User: The target is a DUF7684 domain-containing protein from Pseudomonadota: MKKIVLLSNKKYSAESEDFLLSLINQGCELICFVGLDCESWEEAMDELAIGDGSNPKYITTTSHPAESLDEVINMAKHMKTGGSNNINVIEV

The starting nanobody, numbered sequentially rather than by an antibody scheme, is: QVQLQESGGGLVMTGGSLRLSCAVSGRTSSIKTVAWFRQAPGKEREFVSGMTWDGSSTYSADSVKDRFTISRDKTKNTVYLQMNSLKPEDTAVYYCAATEVSFRNDPGNEDLYLYWGQGTQVTVSS

Structure prediction before any mutation:
Amino acid sequence: MKKIVLLSNKKYSAESEDFLLSLINQGCELICFVGLDCESWEEAMDELAIGDGSNPKYITTTSHPAESLDEVINMAKHMKTGGSNNINVIEV
Amino acid sequence: QVQLQESGGGLVMTGGSLRLSCAVSGRTSSIKTVAWFRQAPGKEREFVSGMTWDGSSTYSADSVKDRFTISRDKTKNTVYLQMNSLKPEDTAVYYCAATEVSFRNDPGNEDLYLYWGQGTQVTVSS
């Protein structure tokens, strides 16, 4: 699992921390946030990927407060990653 | 925290039927999707069948879609997998899994499931 487009329907909160951590630990390379509060979701993902700074994970994160889900999916198709080009499109 | 507990596995003859149960407890309000996965000896774990927690959608792998049915009892927070016309190749450990997301594509990516049960063995003998 290398590319994720995440459509948010709720504000980010700490209850989603474990899910984002699981994506990091499973080898996510790109995650694009779109929808409600997507900039906060992106910031949280960035902070979790850094952790305490001793073993940061490299993940490209983006947020798209003014773009449609389809526009973000199309953009994600053209971004290069080291692995599979399959995109998982999920909703929270 | 969400806990999953599978039950109902066992030995069954080819052509037989079995129903697996998954008791779901804890913070179930966060769950959006539940699914069954299976792992045969020496093979990677694979998606079997899944459904949205509210029951609006179901998904099944092509190899089982005419034989296995996923369902949920909303009053008991229990997920079922009805397995009919069982074959020796269905022999595996079956896992119940849950996640806090719904899927616009590919509900079979196990990396997106946060909560897992310990598994229940199903053995189909000829």

All structures and binding outcomes here are computed, not measured.

The first step is N105F+D111H, in the binder's CDR3. N105 hydrogen-bonds to the backbone of target I87 and V89, while D111 rests against target M1 and Q26. Does this variant improve binding?

Model: No, it is a large predicted regression, and the binder cannot be placed reliably. Phenylalanine cannot make asparagine's side-chain hydrogen bonds, which may matter, though either substitution could be responsible. The starting design remains the parent sequence.

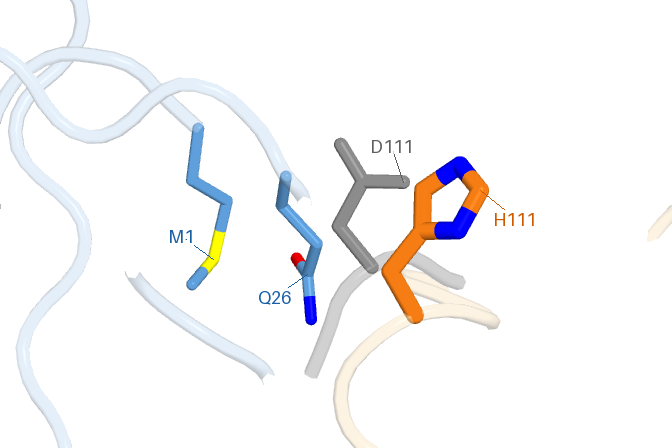
D111H beside target M1 and Q26, with the old side chain gray, the new one orange and target residues blue. Here and below, any dashes link polar atoms that lie close in one sampled model; the text counts only contacts that most of the models share.

User: Binder S102 pairs backbone to backbone with target E91, and L114 lies against target D18. Characterise the outcome of S102T+L114K.

Model: Predicted binding is severely impaired, with no dependable binding geometry. Threonine branches next to a paired backbone and lysine replaces a hydrophobic side chain with a charged one. Either might disrupt the fit, and both are dropped.

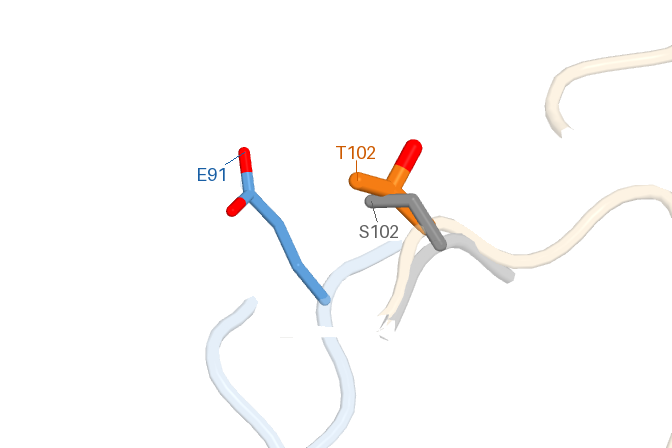
S102T beside target E91.

User: Binder T99, in CDR3, only grazes target F19. Rate T99V as positive, negative or null for affinity.

Model: Positive, by prediction. Valine swaps a hydroxyl for a methyl and packs against F19, probably a better match for that nonpolar ring. Elsewhere, binder D111 gains a backbone hydrogen bond to target Q26, while L112 loses contact with target I90. T99V joins the parent sequence.

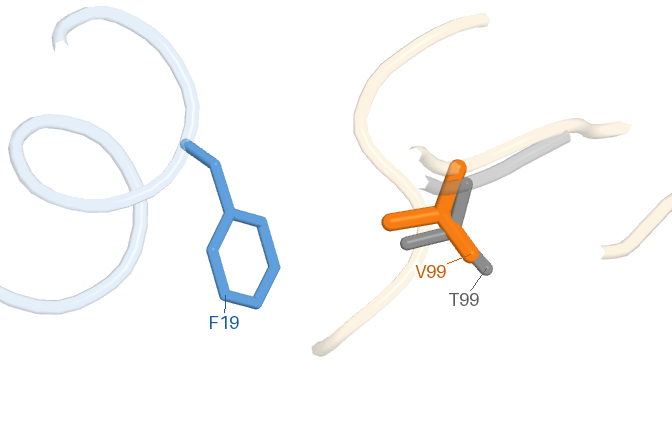
T99V beside target F19.

User: L114S replaces the binder leucine touching target D18. Does it gain or lose affinity compared with the parent sequence?

Model: It loses a great deal of predicted affinity. Serine makes no lasting target contact, likely being too short and polar to cover the same surface. Leucine stays.

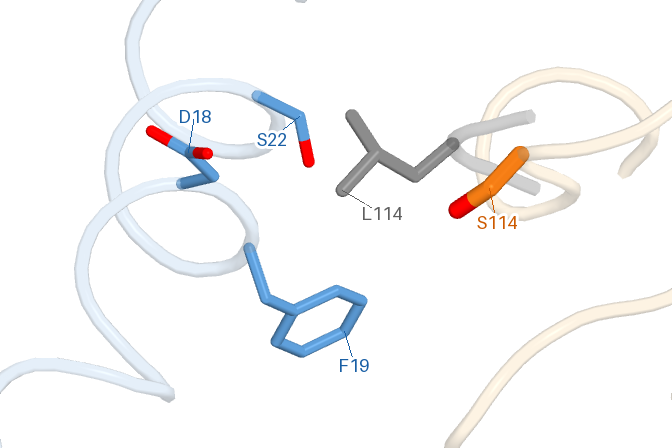
L114S with target D18, F19 and S22.

User: Would L114K, at that same contact with target D18, strengthen the binder's grip?

Model: No, the modelled grip is far weaker, and no reliable pose emerges. Lysine could in principle pair with aspartate, but this site appears to prefer hydrophobic packing. The substitution is discarded, and it could by itself account for the S102T+L114K result.

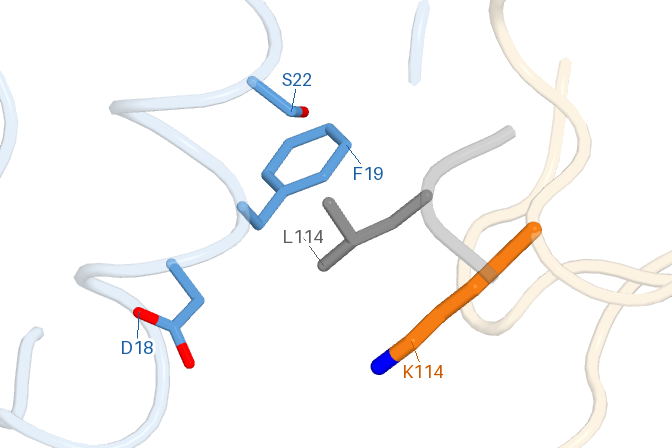
L114K with target D18, F19 and S22.

User: Binder R104 packs and pairs backbones with target V89, and forms a salt bridge with target E91. Binder D111 touches and hydrogen-bonds to target Q26. Is R104M+D111E an improvement?

Model: Yes, a predicted improvement. M104 gives up the salt bridge but keeps the V89 contacts and reaches target L69. E111 stays against Q26 and hydrogen-bonds to the backbone of target M1, while binder L114 picks up target F19. Methionine's hydrophobic packing or glutamate's longer reach may explain the gain. Both are carried forward.

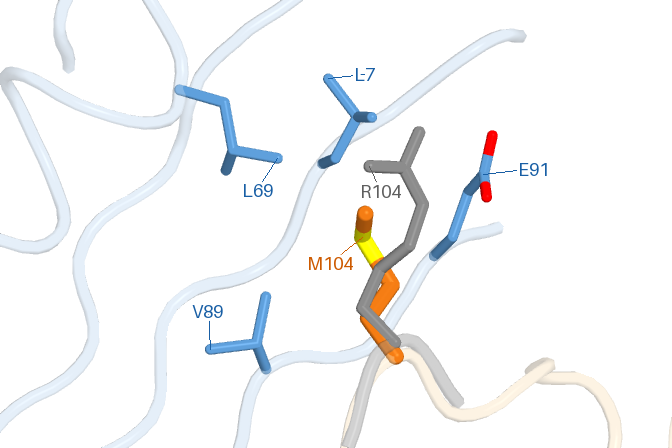
R104M with target L7, L69, V89 and E91.

User: Binder S102 still pairs with the backbone of target E91. How does S102E rate for affinity?

Model: Null, most likely, going by the prediction. The backbone bond survives and binder M104 gains contact with E91, but the new glutamate sits near a like charge. Any benefit may be offset by repulsion, and the parent sequence is unchanged.

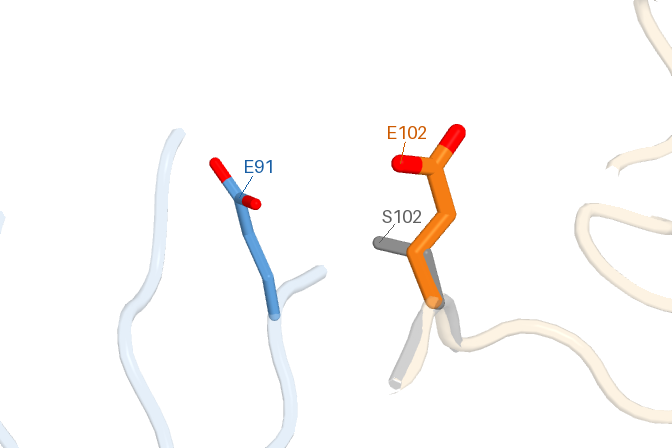
S102E beside target E91.

User: Explain whether S102L, at the same backbone pairing with target E91, gains or loses affinity.

Model: It gains predicted affinity. Leucine keeps the hydrogen bond and also packs against E91, plausibly along the nonpolar stretch of its side chain, without adding a charge. S102L enters the parent sequence.

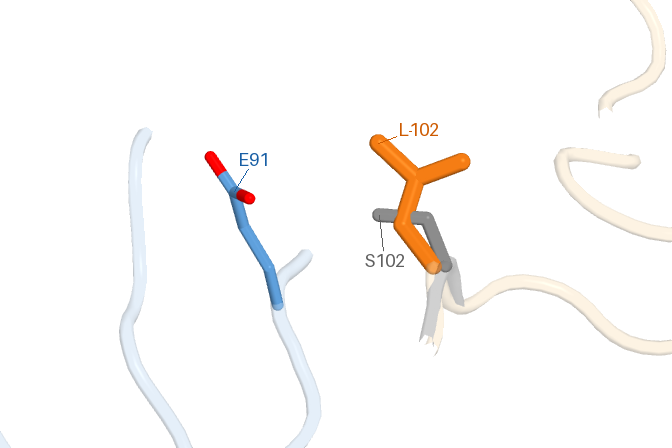
S102L beside target E91.

User: Binder N109, in CDR3, hydrogen-bonds to target N88. Would N109M strengthen the grip?

Model: No, it weakens the predicted grip. Methionine touches target M1 and N88 but lacks that bond, and hydrogen bonds from binder D106 to N88 and E111 to M1 also disappear. Binder M104 gains packing with target E91, and E111 a backbone bond to target Q26, apparently too little to replace the polar network. N109 stays.

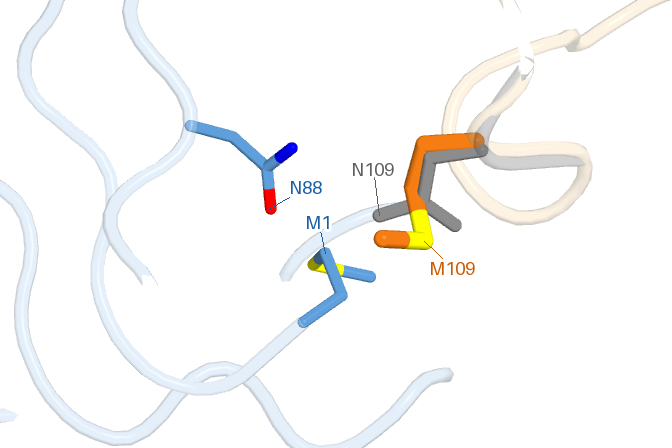
N109M with target M1 and N88.

User: Binder M104 contacts target L69 and V89, and E111 contacts target M1 and Q26. Does M104R+E111L improve binding?

Model: No, predicted binding is about the same, so the parent sequence stands. Arginine recovers the salt bridge with target E91 but leaves L69, while leucine lies against M1 and Q26 without a hydrogen bond. The earlier gain may therefore owe something to replacing D111, although neither position is tested alone.

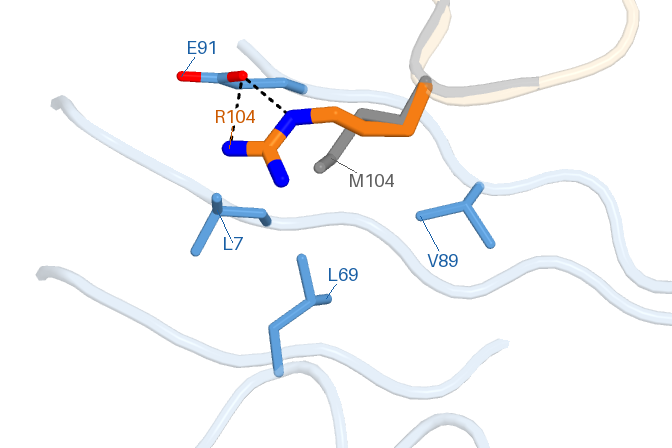
M104R with target L7, L69, V89 and E91.

User: Binder L112, in CDR3, sits against target M1 and N88. Characterise the outcome of L112Y.

Model: Modelled binding is greatly impaired. Tyrosine keeps those contacts, reaches target F19 and L23, and hydrogen-bonds to N88, while binder E111 gains a backbone bond to target Q26. However, binder N109 loses its bond to N88, and L114 leaves target D18. The larger ring may displace useful neighbours, and leucine is retained.

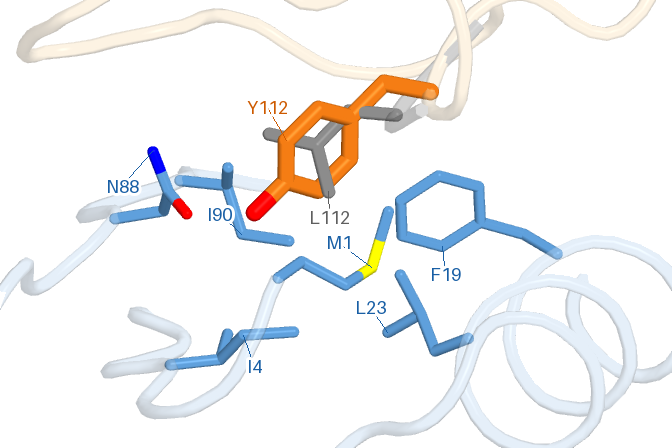
L112Y with target M1, I4, F19, L23, N88 and I90.

User: Binder L102 packs and pairs backbones with target E91, and L114 covers target D18 and F19. Rate L102I+L114S for affinity.

Model: Strongly negative, by prediction. I102 keeps only the backbone bond, and S114 merely brushes F19. Binder D106 and E111 lose hydrogen bonds, although M104 and N105 add contacts. Serine is the likelier cause, given its result alone, but isoleucine may contribute. Neither is kept.

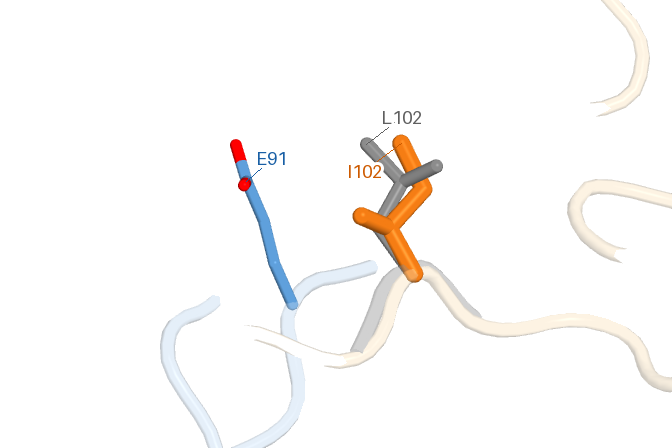
L102I beside target E91.

User: Binder V101 nestles among target F19, I90 and V92, while E111 contacts target M1 and Q26. Does V101I+E111T gain or lose affinity against the parent sequence?

Model: It loses predicted affinity heavily and is set aside. No trustworthy pose remains to explain why. Isoleucine might overfill a snug hydrophobic site, or threonine might fall short of M1.

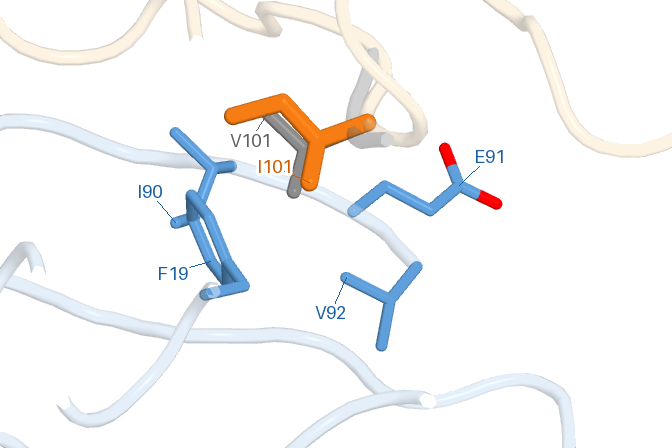
V101I with target F19, I90, E91 and V92.

User: Binder D106, in CDR3, hydrogen-bonds to target N88. Would D106Y tighten the grip?

Model: No, the computed grip is much weaker. Tyrosine finds no stable target contact, though binder M104 gains one with target E91. A compact hydrogen-bond acceptor seems to suit the N88 amide better than a bulky ring, and D106 stays.

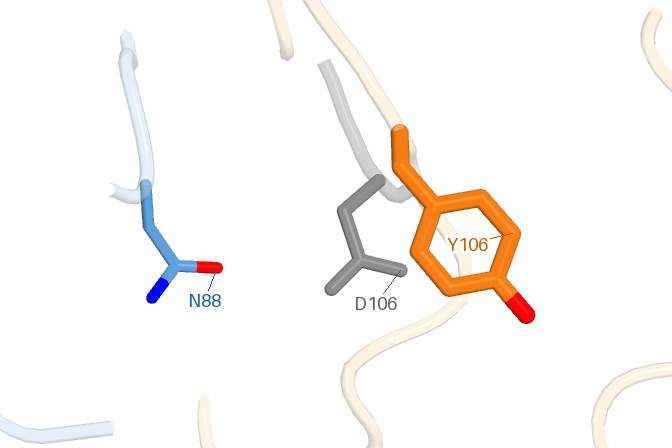
D106Y beside target N88.

User: Binder V101 touches target F19, I90 and V92, and N105 bonds to the backbone of target I87 and V89. Is V101K+N105I an improvement?

Model: No, it is a large predicted regression, leaving the binder's placement uncertain. Lysine brings charge to a hydrophobic patch, and isoleucine has no amide for hydrogen bonding. Either could explain the loss, and neither is adopted.

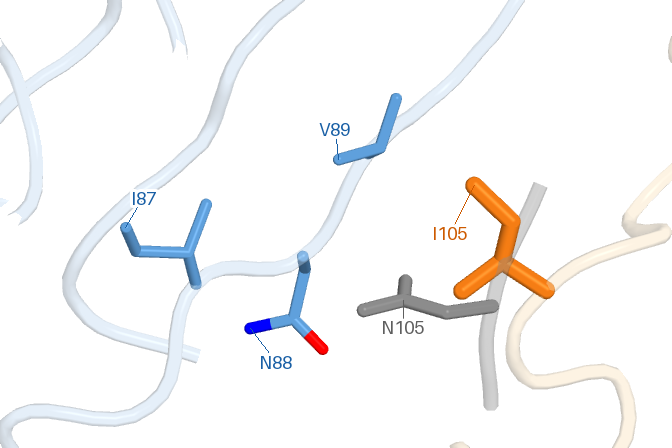
N105I with target I87, N88 and V89.

User: Binder R27, in CDR1, makes only glancing contact with target E15. Characterise the outcome of R27K.

Model: Predicted binding is essentially unchanged. Lysine keeps the positive charge but has no persistent target contact, suggesting a peripheral position. The parent sequence keeps R27.

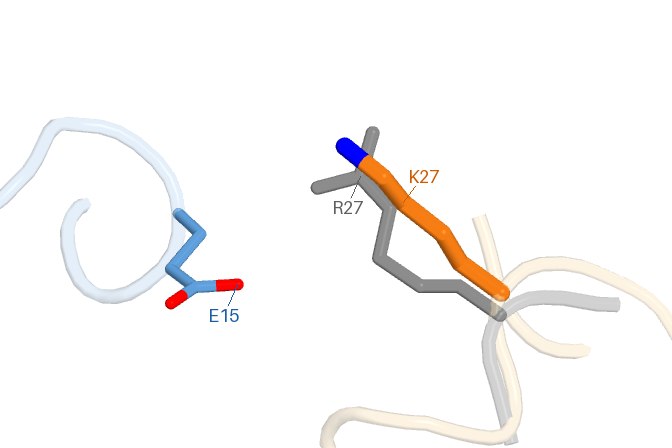
R27K beside target E15.

User: Binder L102 lies along target E91, and L114 against target D18 and F19. Rate L102V+L114I for affinity.

Model: Negative, according to the prediction. V102 keeps the backbone bond but loses the E91 packing, and I114 holds F19 but loses D18. Binder M104 gains contact with E91 and N105 a backbone bond with target V89, without making up the difference. Side chains that branch closer to the backbone may lack leucine's reach, though the two effects cannot be separated. Both leucines stay.

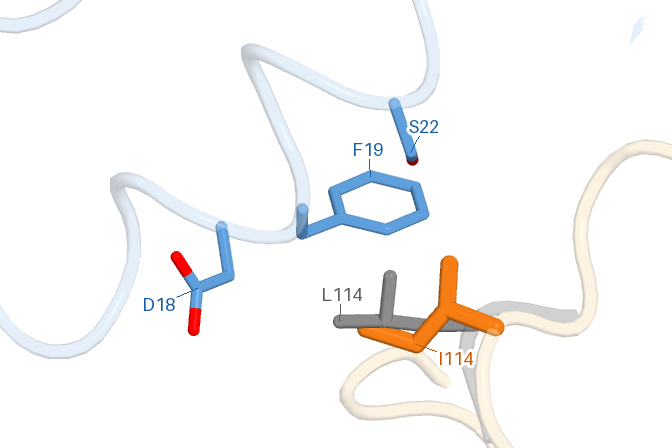
L114I with target D18, F19 and S22.

User: Which design is best overall?

Model: T99V+S102L+R104M+D111E is predicted to bind far better than the start, with a confidently modelled interface: QVQLQESGGGLVMTGGSLRLSCAVSGRTSSIKTVAWFRQAPGKEREFVSGMTWDGSSTYSADSVKDRFTISRDKTKNTVYLQMNSLKPEDTAVYYCAAVEVLFMNDPGNEELYLYWGQGTQVTVSS

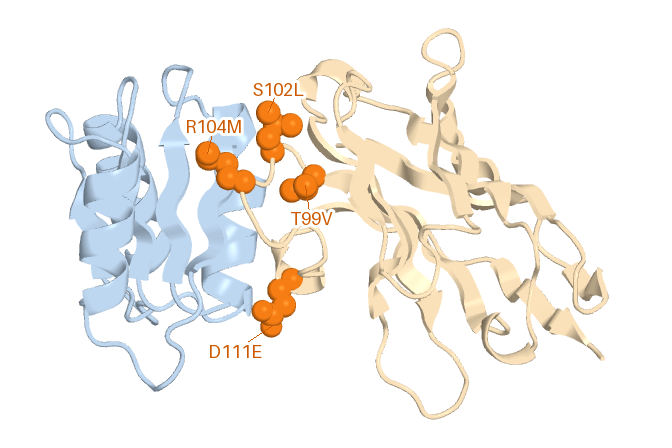
The final complex, with the target pale blue, the binder pale orange and side chains that differ from the start as orange spheres.

User: What does this target want from a binder?

Model: The predictions favor a CDR3 that pairs its backbone with target V89 and E91 through positions 104 and 102, surrounded by closely fitted hydrophobic side chains. Binder V99, V101 and L114 gather around target F19, V101 and F103 cover target I90, and leucine suits both 102 and 112. They also favor compact polar residues, with binder N105 bonding to the target backbone and D106 and N109 to target N88. Binder positions 104 and 111 allow some choice, since methionine with glutamate fares about as well as arginine with leucine.

The predictions argue against serine or lysine at 114, tyrosine at 106 or 112, and methionine at 109. Changes at 101 and 105 also look risky, though that evidence comes only from paired substitutions. Extra packing appears useful only when the hydrogen bonds to target N88 survive.